# Fitting a minibinder to an EthD domain protein

The target is an EthD domain-containing protein from Clonostachys, possibly just one domain of it.

Target sequence: MEEWSLTQNTNRDRMETVSSQTTTVFILLARKEGTTIAEFKEYYETQHVPLIARLVFQGDLQPLSYGRNYVNRNNTGSLIGGGAASWVHDCITTVVCRDTTHRDAIFAEFIRQGAAIGADEANFLDRSKSTMIFPGESLVTVPTDGL

The site combines a helical surface with neighbouring strands and loops. A 94-residue minibinder meets it with helices 1 and 4.

Starting binder: DARGRLIELLELIRAFFANVVDEDDGEMQDFIERLAEESQDMDDFTDEEIVEYLEELVEELRELARNNPDMRWDLSIMAAVLQSILDRERAAAQ

Structure prediction before any mutation:
């Protein structure tokens, strides 16, 4: 039993680094001045996300996932490390795309819809403190049996 | 096909500026007109001319983003997408 398990697990304990098969755009969002994080989250989830899905994320322009990762500022230690005192963003949004061609097509549609998207963003976020990241190279290290 | 997608993207950028730039802003109106003319002529560009054009346009958009905080977000997206196309064009030219 144990020898069988150990033999079957030979590759599970090793990690391998590969290029990511997907590409992710990271969007670091700061909330509009004078709003609470709760108000920001409520608007983003109930108004903005459905708008983006309707205007942009349709058909072949649907991302693999559209995620929002909210920063918990009310929990001591939730922001860890030397940059924590200067961290201004309330949400890290991910748009996971099949590849860079898919990403570029999606964001060309963001450009096409830019007036409507920008008008809605003015209701809940501060663009002057917000950042979008198109990563240069994405490498992942995964268990070998997860390949 | 790749050139057709580039021309379509340039038209989207021009349309964005036409919607948000004040008709009294002579410099921005000149930029919009130049962008329209270049996109119309792009089928005649060599691959090297495409690369040179994209290099200049991306830098111009980044400068506009630095100087126009209220449009920085949209200008930066445009620059990022064009930079991605430029990187592919440079790789293909080698």
């Amino acid at each position: 039993m144990e020898e069988w398990s150990l033999t079957q697990n030979t590759n599970r304990d090793r990690m391998e680094t590969v290029s990511s098969q997907t590409t992710t755009v990271f969007i670091l969002l700061a909330r509009k001045e004078g709003t609470t994080i709760a108000e920001f989250k409520e608007y983003y989830e109930t108004q903005h996300v459905p708008l983006i899905a309707r205007l942009v994320f349709q058909g072949d322009l649907q991302p693999l996932s559209y995620g929002r990762n909210y920063v918990n500022r009310n929990n001591t230690g939730s922001l860890i490390g030397g940059g924590a005192a200067s961290w201004v963003h309330d949400c890290i949004t991910t748009v996971v795309c099949r590849d860079t061609t898919h990403r570029d097509a999606i964001f060309a549609e963001f450009i096409r819809q830019g007036a409507a998207i920008g008008a809605d963003e003015a209701n809940f976020l501060d663009r002057s403190k917000s950042t979008m990241i198109f990563p240069g190279e994405s490498l992942v290290t995964v268990p070998t049996d997860g390949l | 096909d790749a050139r057709g997608r580039l021309i379509e993207l340039l038209e989207l950028i021009r349309a964005f500026f036409a919607n948000v730039v004040d008709e009294d802003d002579g410099e921005m109106q000149d930029f919009i007109e130049r962008l329209a003319e270049e996109s119309q002529d792009m089928d005649d560009f060599t691959d090297e001319e495409i690369v040179e054009y994209l290099e200049e346009l991306v830098e111009e958009l980044r400068e506009l983003a630095r100087n126009n905080p209220d449009m920085r977000w949209d200008l930066s997206i445009m620059a990022a997408v064009l930079q991605s196309i430029l990187d592919r064009e440079r790789a293909a030219a080698q």

On the target, F107, I111, M132 and F134 offer nonpolar surface, while D104, R112 and R127 supply charges. All structures and binding effects here are computed, and would need confirming by experiment. Each variant makes replacements in the reference, the best binder so far.

## Helix 1 and the target's helical surface

Problem: Is the variant with L12→Y and V20→E predicted to improve on the starting binder?

Solution: Yes, and it becomes the reference. Binder Y12 rests against target A108 and R112, as leucine does, while E20 grazes target A115, where valine has no lasting contact. Either replacement could be responsible.

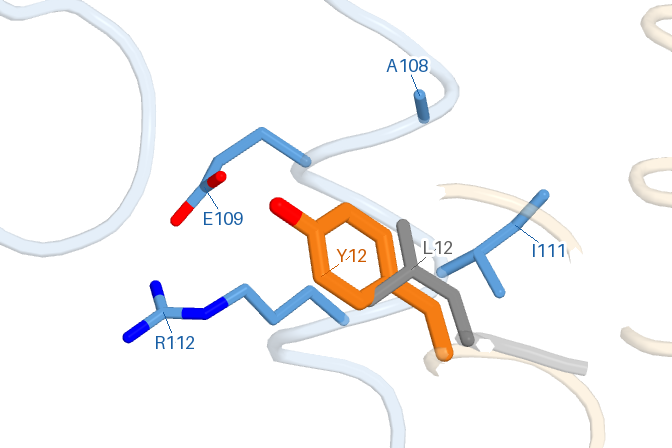
L12→Y beside target A108, I111 and R112, with the old side chain gray, the new one orange and target residues blue. The close-ups each come from a single predicted structure, whose polar contacts are dashed; only those that persist from model to model count as bonds in the text.

Problem: Does F16→W weaken or strengthen predicted binding?

Solution: It strengthens it, and is carried forward. Phenylalanine makes no consistent contact, whereas tryptophan brushes target I111 and G114. Its larger ring plausibly reaches nonpolar surface that the smaller one misses.

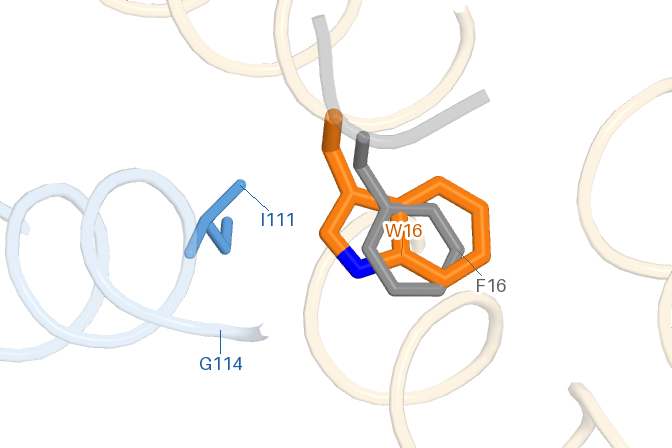
F16→W beside target I111 and G114.

## Around the target's D104

Problem: If we introduce I13→V and R88→M, should we expect the binder to improve?

Solution: No, expect a steep decline. Binder position 13 skims target I111 either way. Methionine, however, loses arginine's hydrogen bond to target T100 and its salt bridge, a pairing of opposite charges, with target D104. That looks costly, although this variant cannot separate the replacements.

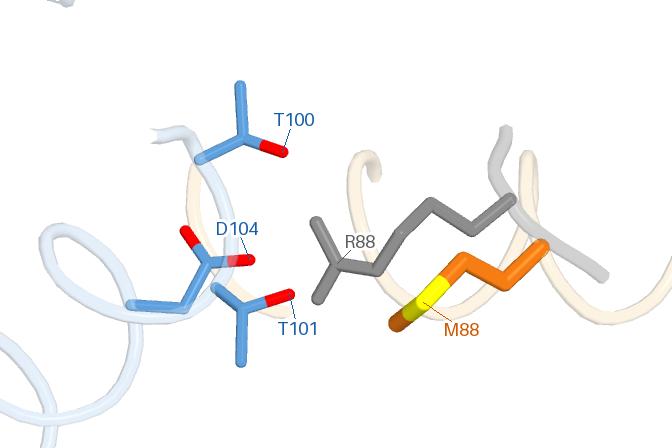
R88→M beside target T100, T101 and D104.

Problem: Imagine a binder differing from the reference only by V81→A. How would its predicted affinity compare?

Solution: It is far lower. Valine nestles against target D104, F107 and F134; with alanine, the binder cannot be placed reliably. Valine's branched side chain probably fills space that a lone methyl group leaves empty.

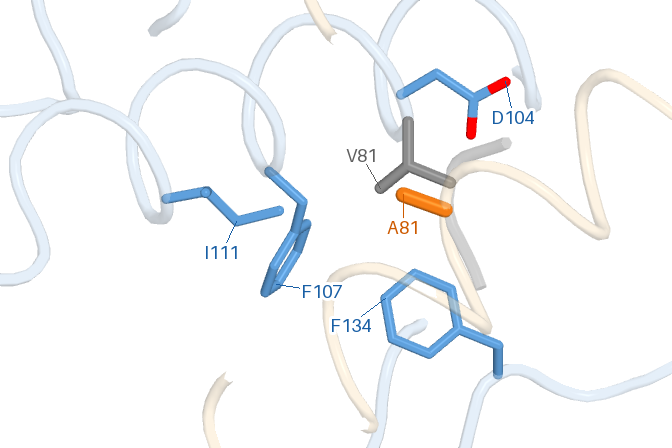
V81→A beside target D104, F107 and F134.

Problem: Is R5→K predicted to undermine what the reference does well?

Solution: No, it keeps pace, and the reference retains R5. Lysine preserves the positive charge but gives up a glancing contact with target T101, which apparently contributes little.

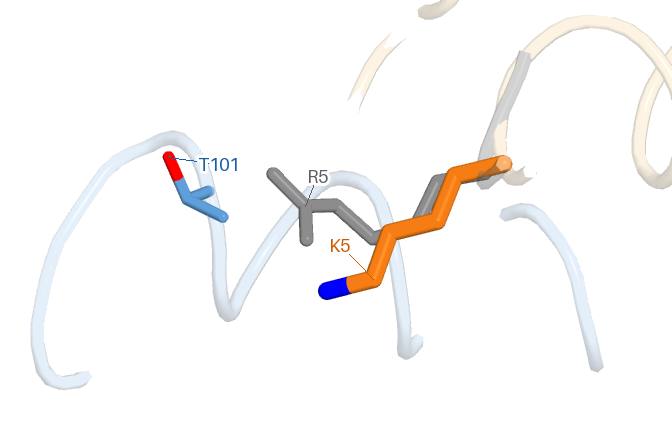
R5→K beside target T101.

Problem: Would you expect R88→G to loosen the binder's hold?

Solution: Yes, the modelled hold loosens. Glycine has no side chain to reach target T100 or D104, and it also tends to destabilize helices. Made alone, this replacement suggests that arginine's polar contacts matter.

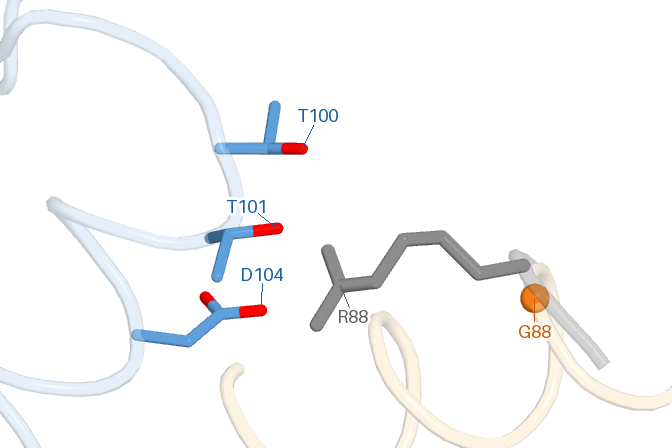
R88→G beside target T100, T101 and D104.

Problem: Is the variant with N19→F and V81→A predicted to improve on the reference?

Solution: No, it is a large step backward. In the reference, binder N19 only grazes target A115, while V81 sits against target D104, F107 and F134. The variant has no dependable bound arrangement. Alanine alone has that effect too, so phenylalanine's contribution remains unknown.

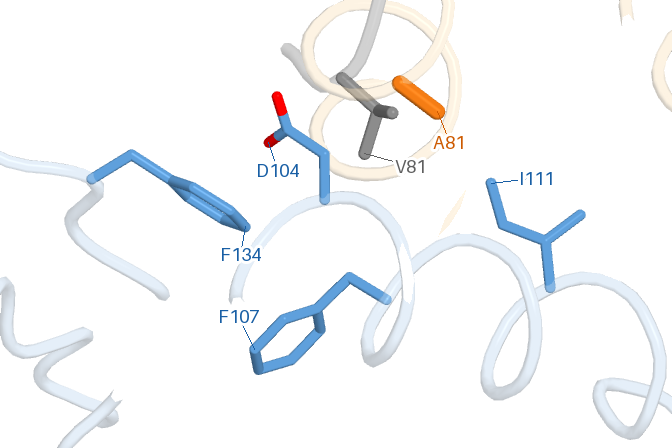
V81→A beside target D104, F107, I111 and F134.

## Around the target's R112 and R127

Problem: Do R5→D and Y12→R together weaken or strengthen computed binding?

Solution: They weaken it greatly. Binder R12 stays against target A108 and R112, adding a hydrogen bond to the A108 backbone and a salt bridge with target E109. Meanwhile, binder position 5 loses its light touch on target T101, and R88 its hydrogen bond to target T100. New polar contacts evidently guarantee no gain, though neither replacement can be blamed alone.

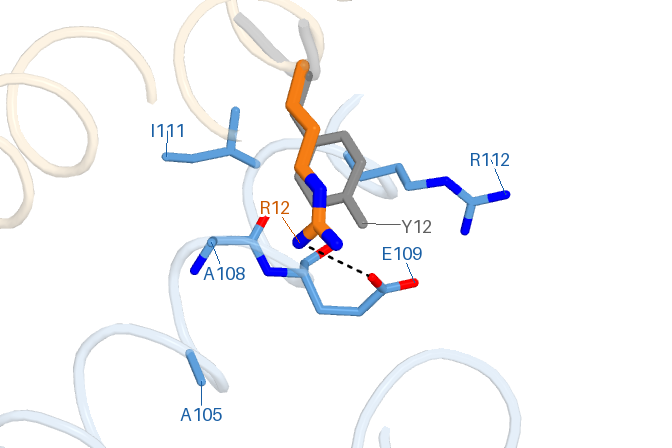
Y12→R beside target A108, E109 and R112.

Problem: With R5→H and D74→E, should we expect a better binder?

Solution: No, expect a much poorer one. Binder E74 keeps aspartate's salt bridge with target R127, H5 loses the faint contact with target T101, and Y12 comes away from target A108. The longer acid may shift the binder, but the contacts do not establish the cause.

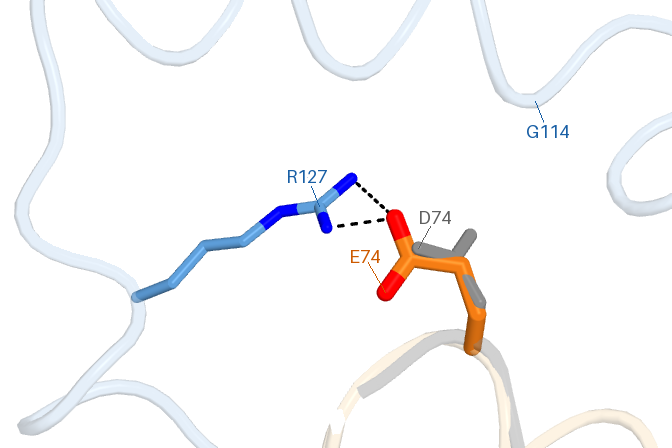
D74→E beside target G114 and R127.

Problem: Picture the reference with only Y12→R and S84→D changed. How would its modelled affinity compare?

Solution: It is much lower. Binder R12 pairs with target E109 but lies near positive R112. Binder D84 trades serine's hydrogen bonds to target R103 and D104 for a salt bridge with R103, close to negative D104. Repulsion may outweigh both new attractions, even with binder W16 settling against target I111.

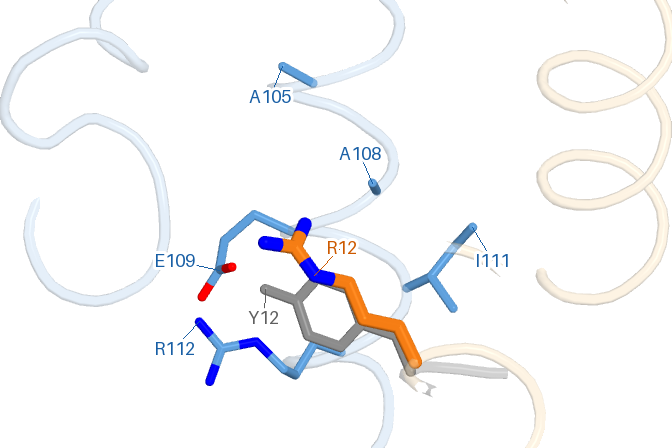
Y12→R beside target A108, E109 and R112.

Problem: Does Y12→I undermine the reference's predicted binding?

Solution: No, it builds on it, and joins the reference. Isoleucine lies against target I111 and R112, where tyrosine meets A108 and R112. Binder E8 regains its starting salt bridge with R112, and W16 rests more fully on I111. A compact nonpolar side chain may let its neighbours fit more closely.

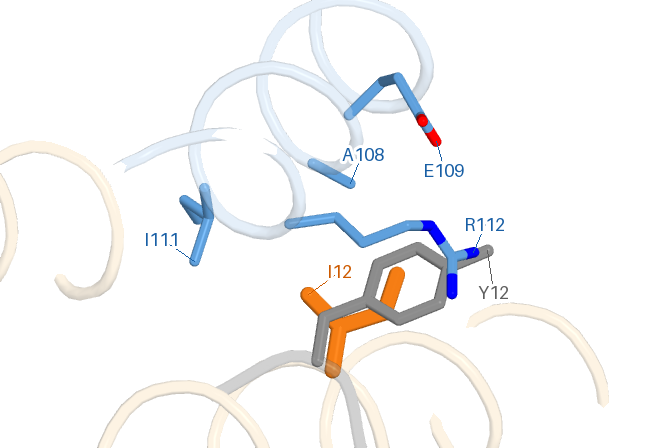
Y12→I beside target A108, I111 and R112.

## Along the binder's helix 4

Problem: Would you expect W73→R to loosen the binder's grip?

Solution: Yes, the predicted grip loosens sharply. Tryptophan spreads across target I27, R127, S130, T131 and M132. Arginine exchanges all of this for a salt bridge with target E121, apparently a poor substitute for a broad aromatic surface.

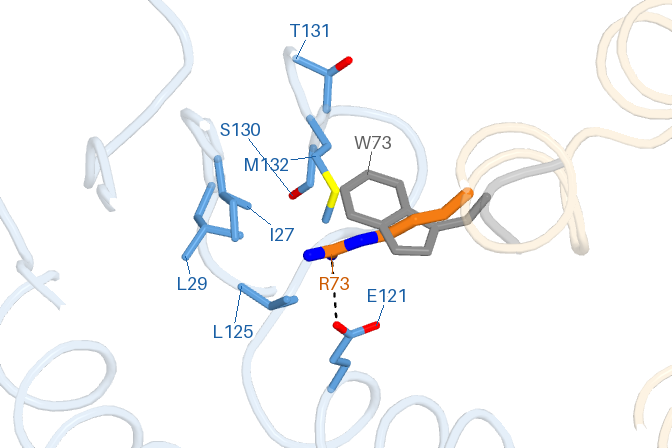
W73→R beside target I27, E121, S130, T131 and M132.

Problem: Is S84→D alone predicted to be an improvement?

Solution: No, it is a step backward. Aspartate pairs with target R103 but presses against like-charged D104, and binder V81 loses contact with target F134. Serine's neutral hydroxyl, which can both donate and accept hydrogen bonds, seems better suited to these oppositely charged neighbours.

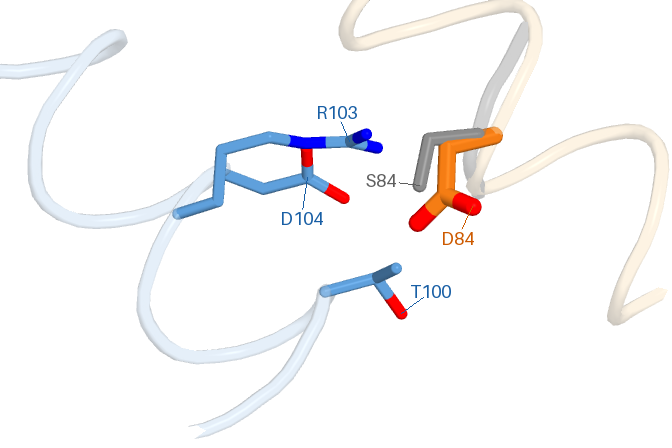
S84→D beside target T100, R103 and D104.

Problem: Does combining D74→E with S84→D weaken or strengthen predicted binding?

Solution: It weakens it severely. Binder E74 still pairs with target R127, and D84 again meets both target R103 and D104. Elsewhere, binder E8, L9 and V81 lose their respective contacts with target R112, A108 and F134. The decline exceeds that of S84→D alone, suggesting that glutamate adds its own cost.

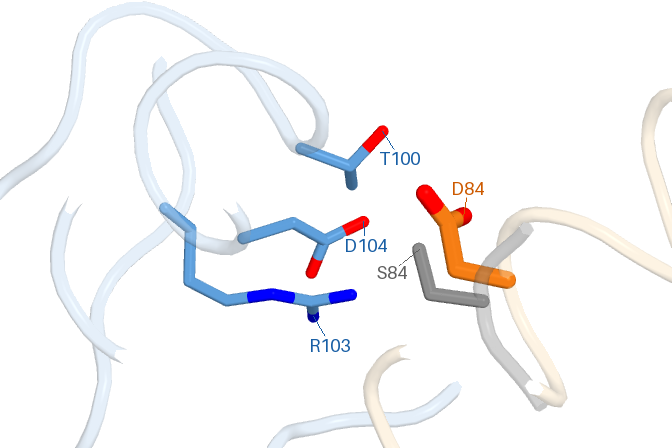
S84→D beside target T100, R103 and D104.

Problem: If we make D74→E and A93→M, should we expect improvement?

Solution: No, expect a decline. The salt bridge from binder position 74 to target R127 persists, and position 93 has no lasting target contact before or after. These contacts leave the result unexplained.

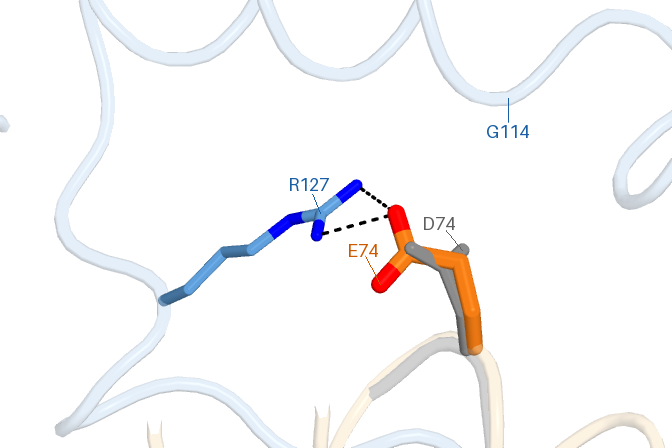
D74→E beside target G114 and R127.

## The whole interface

The best design carries L12→I, F16→W and V20→E. It is predicted to bind far better than the starting binder, with a confidently modelled interface.

Final binder: DARGRLIELLEIIRAWFANEVDEDDGEMQDFIERLAEESQDMDDFTDEEIVEYLEELVEELRELARNNPDMRWDLSIMAAVLQSILDRERAAAQ

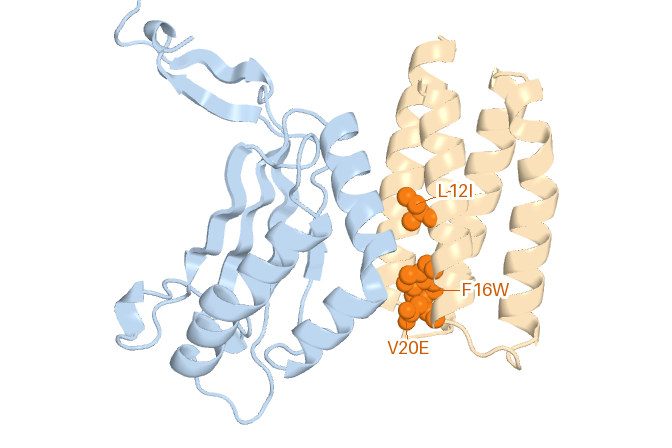
The final complex, with the target pale blue, the binder pale orange and side chains that differ from the start as orange spheres.

On binder helix 1, the predictions favor compact, nonpolar I12 and large, aromatic W16 against target I111, with E8 pairing with target R112. Binder E20 meets target A115, although its benefit is never isolated.

On helix 4, they favor broad W73 over the target's strands and loop, branched V81 against target D104 and F134, neutral S84 bonding to target R103 and D104, and positive R88 reaching target T100 and D104. Binder I77, M78 and A80 add nonpolar contacts but remain untested.

The predictions argue against shrinking binder V81, stripping away R88's side chain, or putting arginine at 73 or aspartate at 84. Arginine at 12 and glutamate in place of the shorter D74 also look unfavorable, though both appear only alongside other replacements.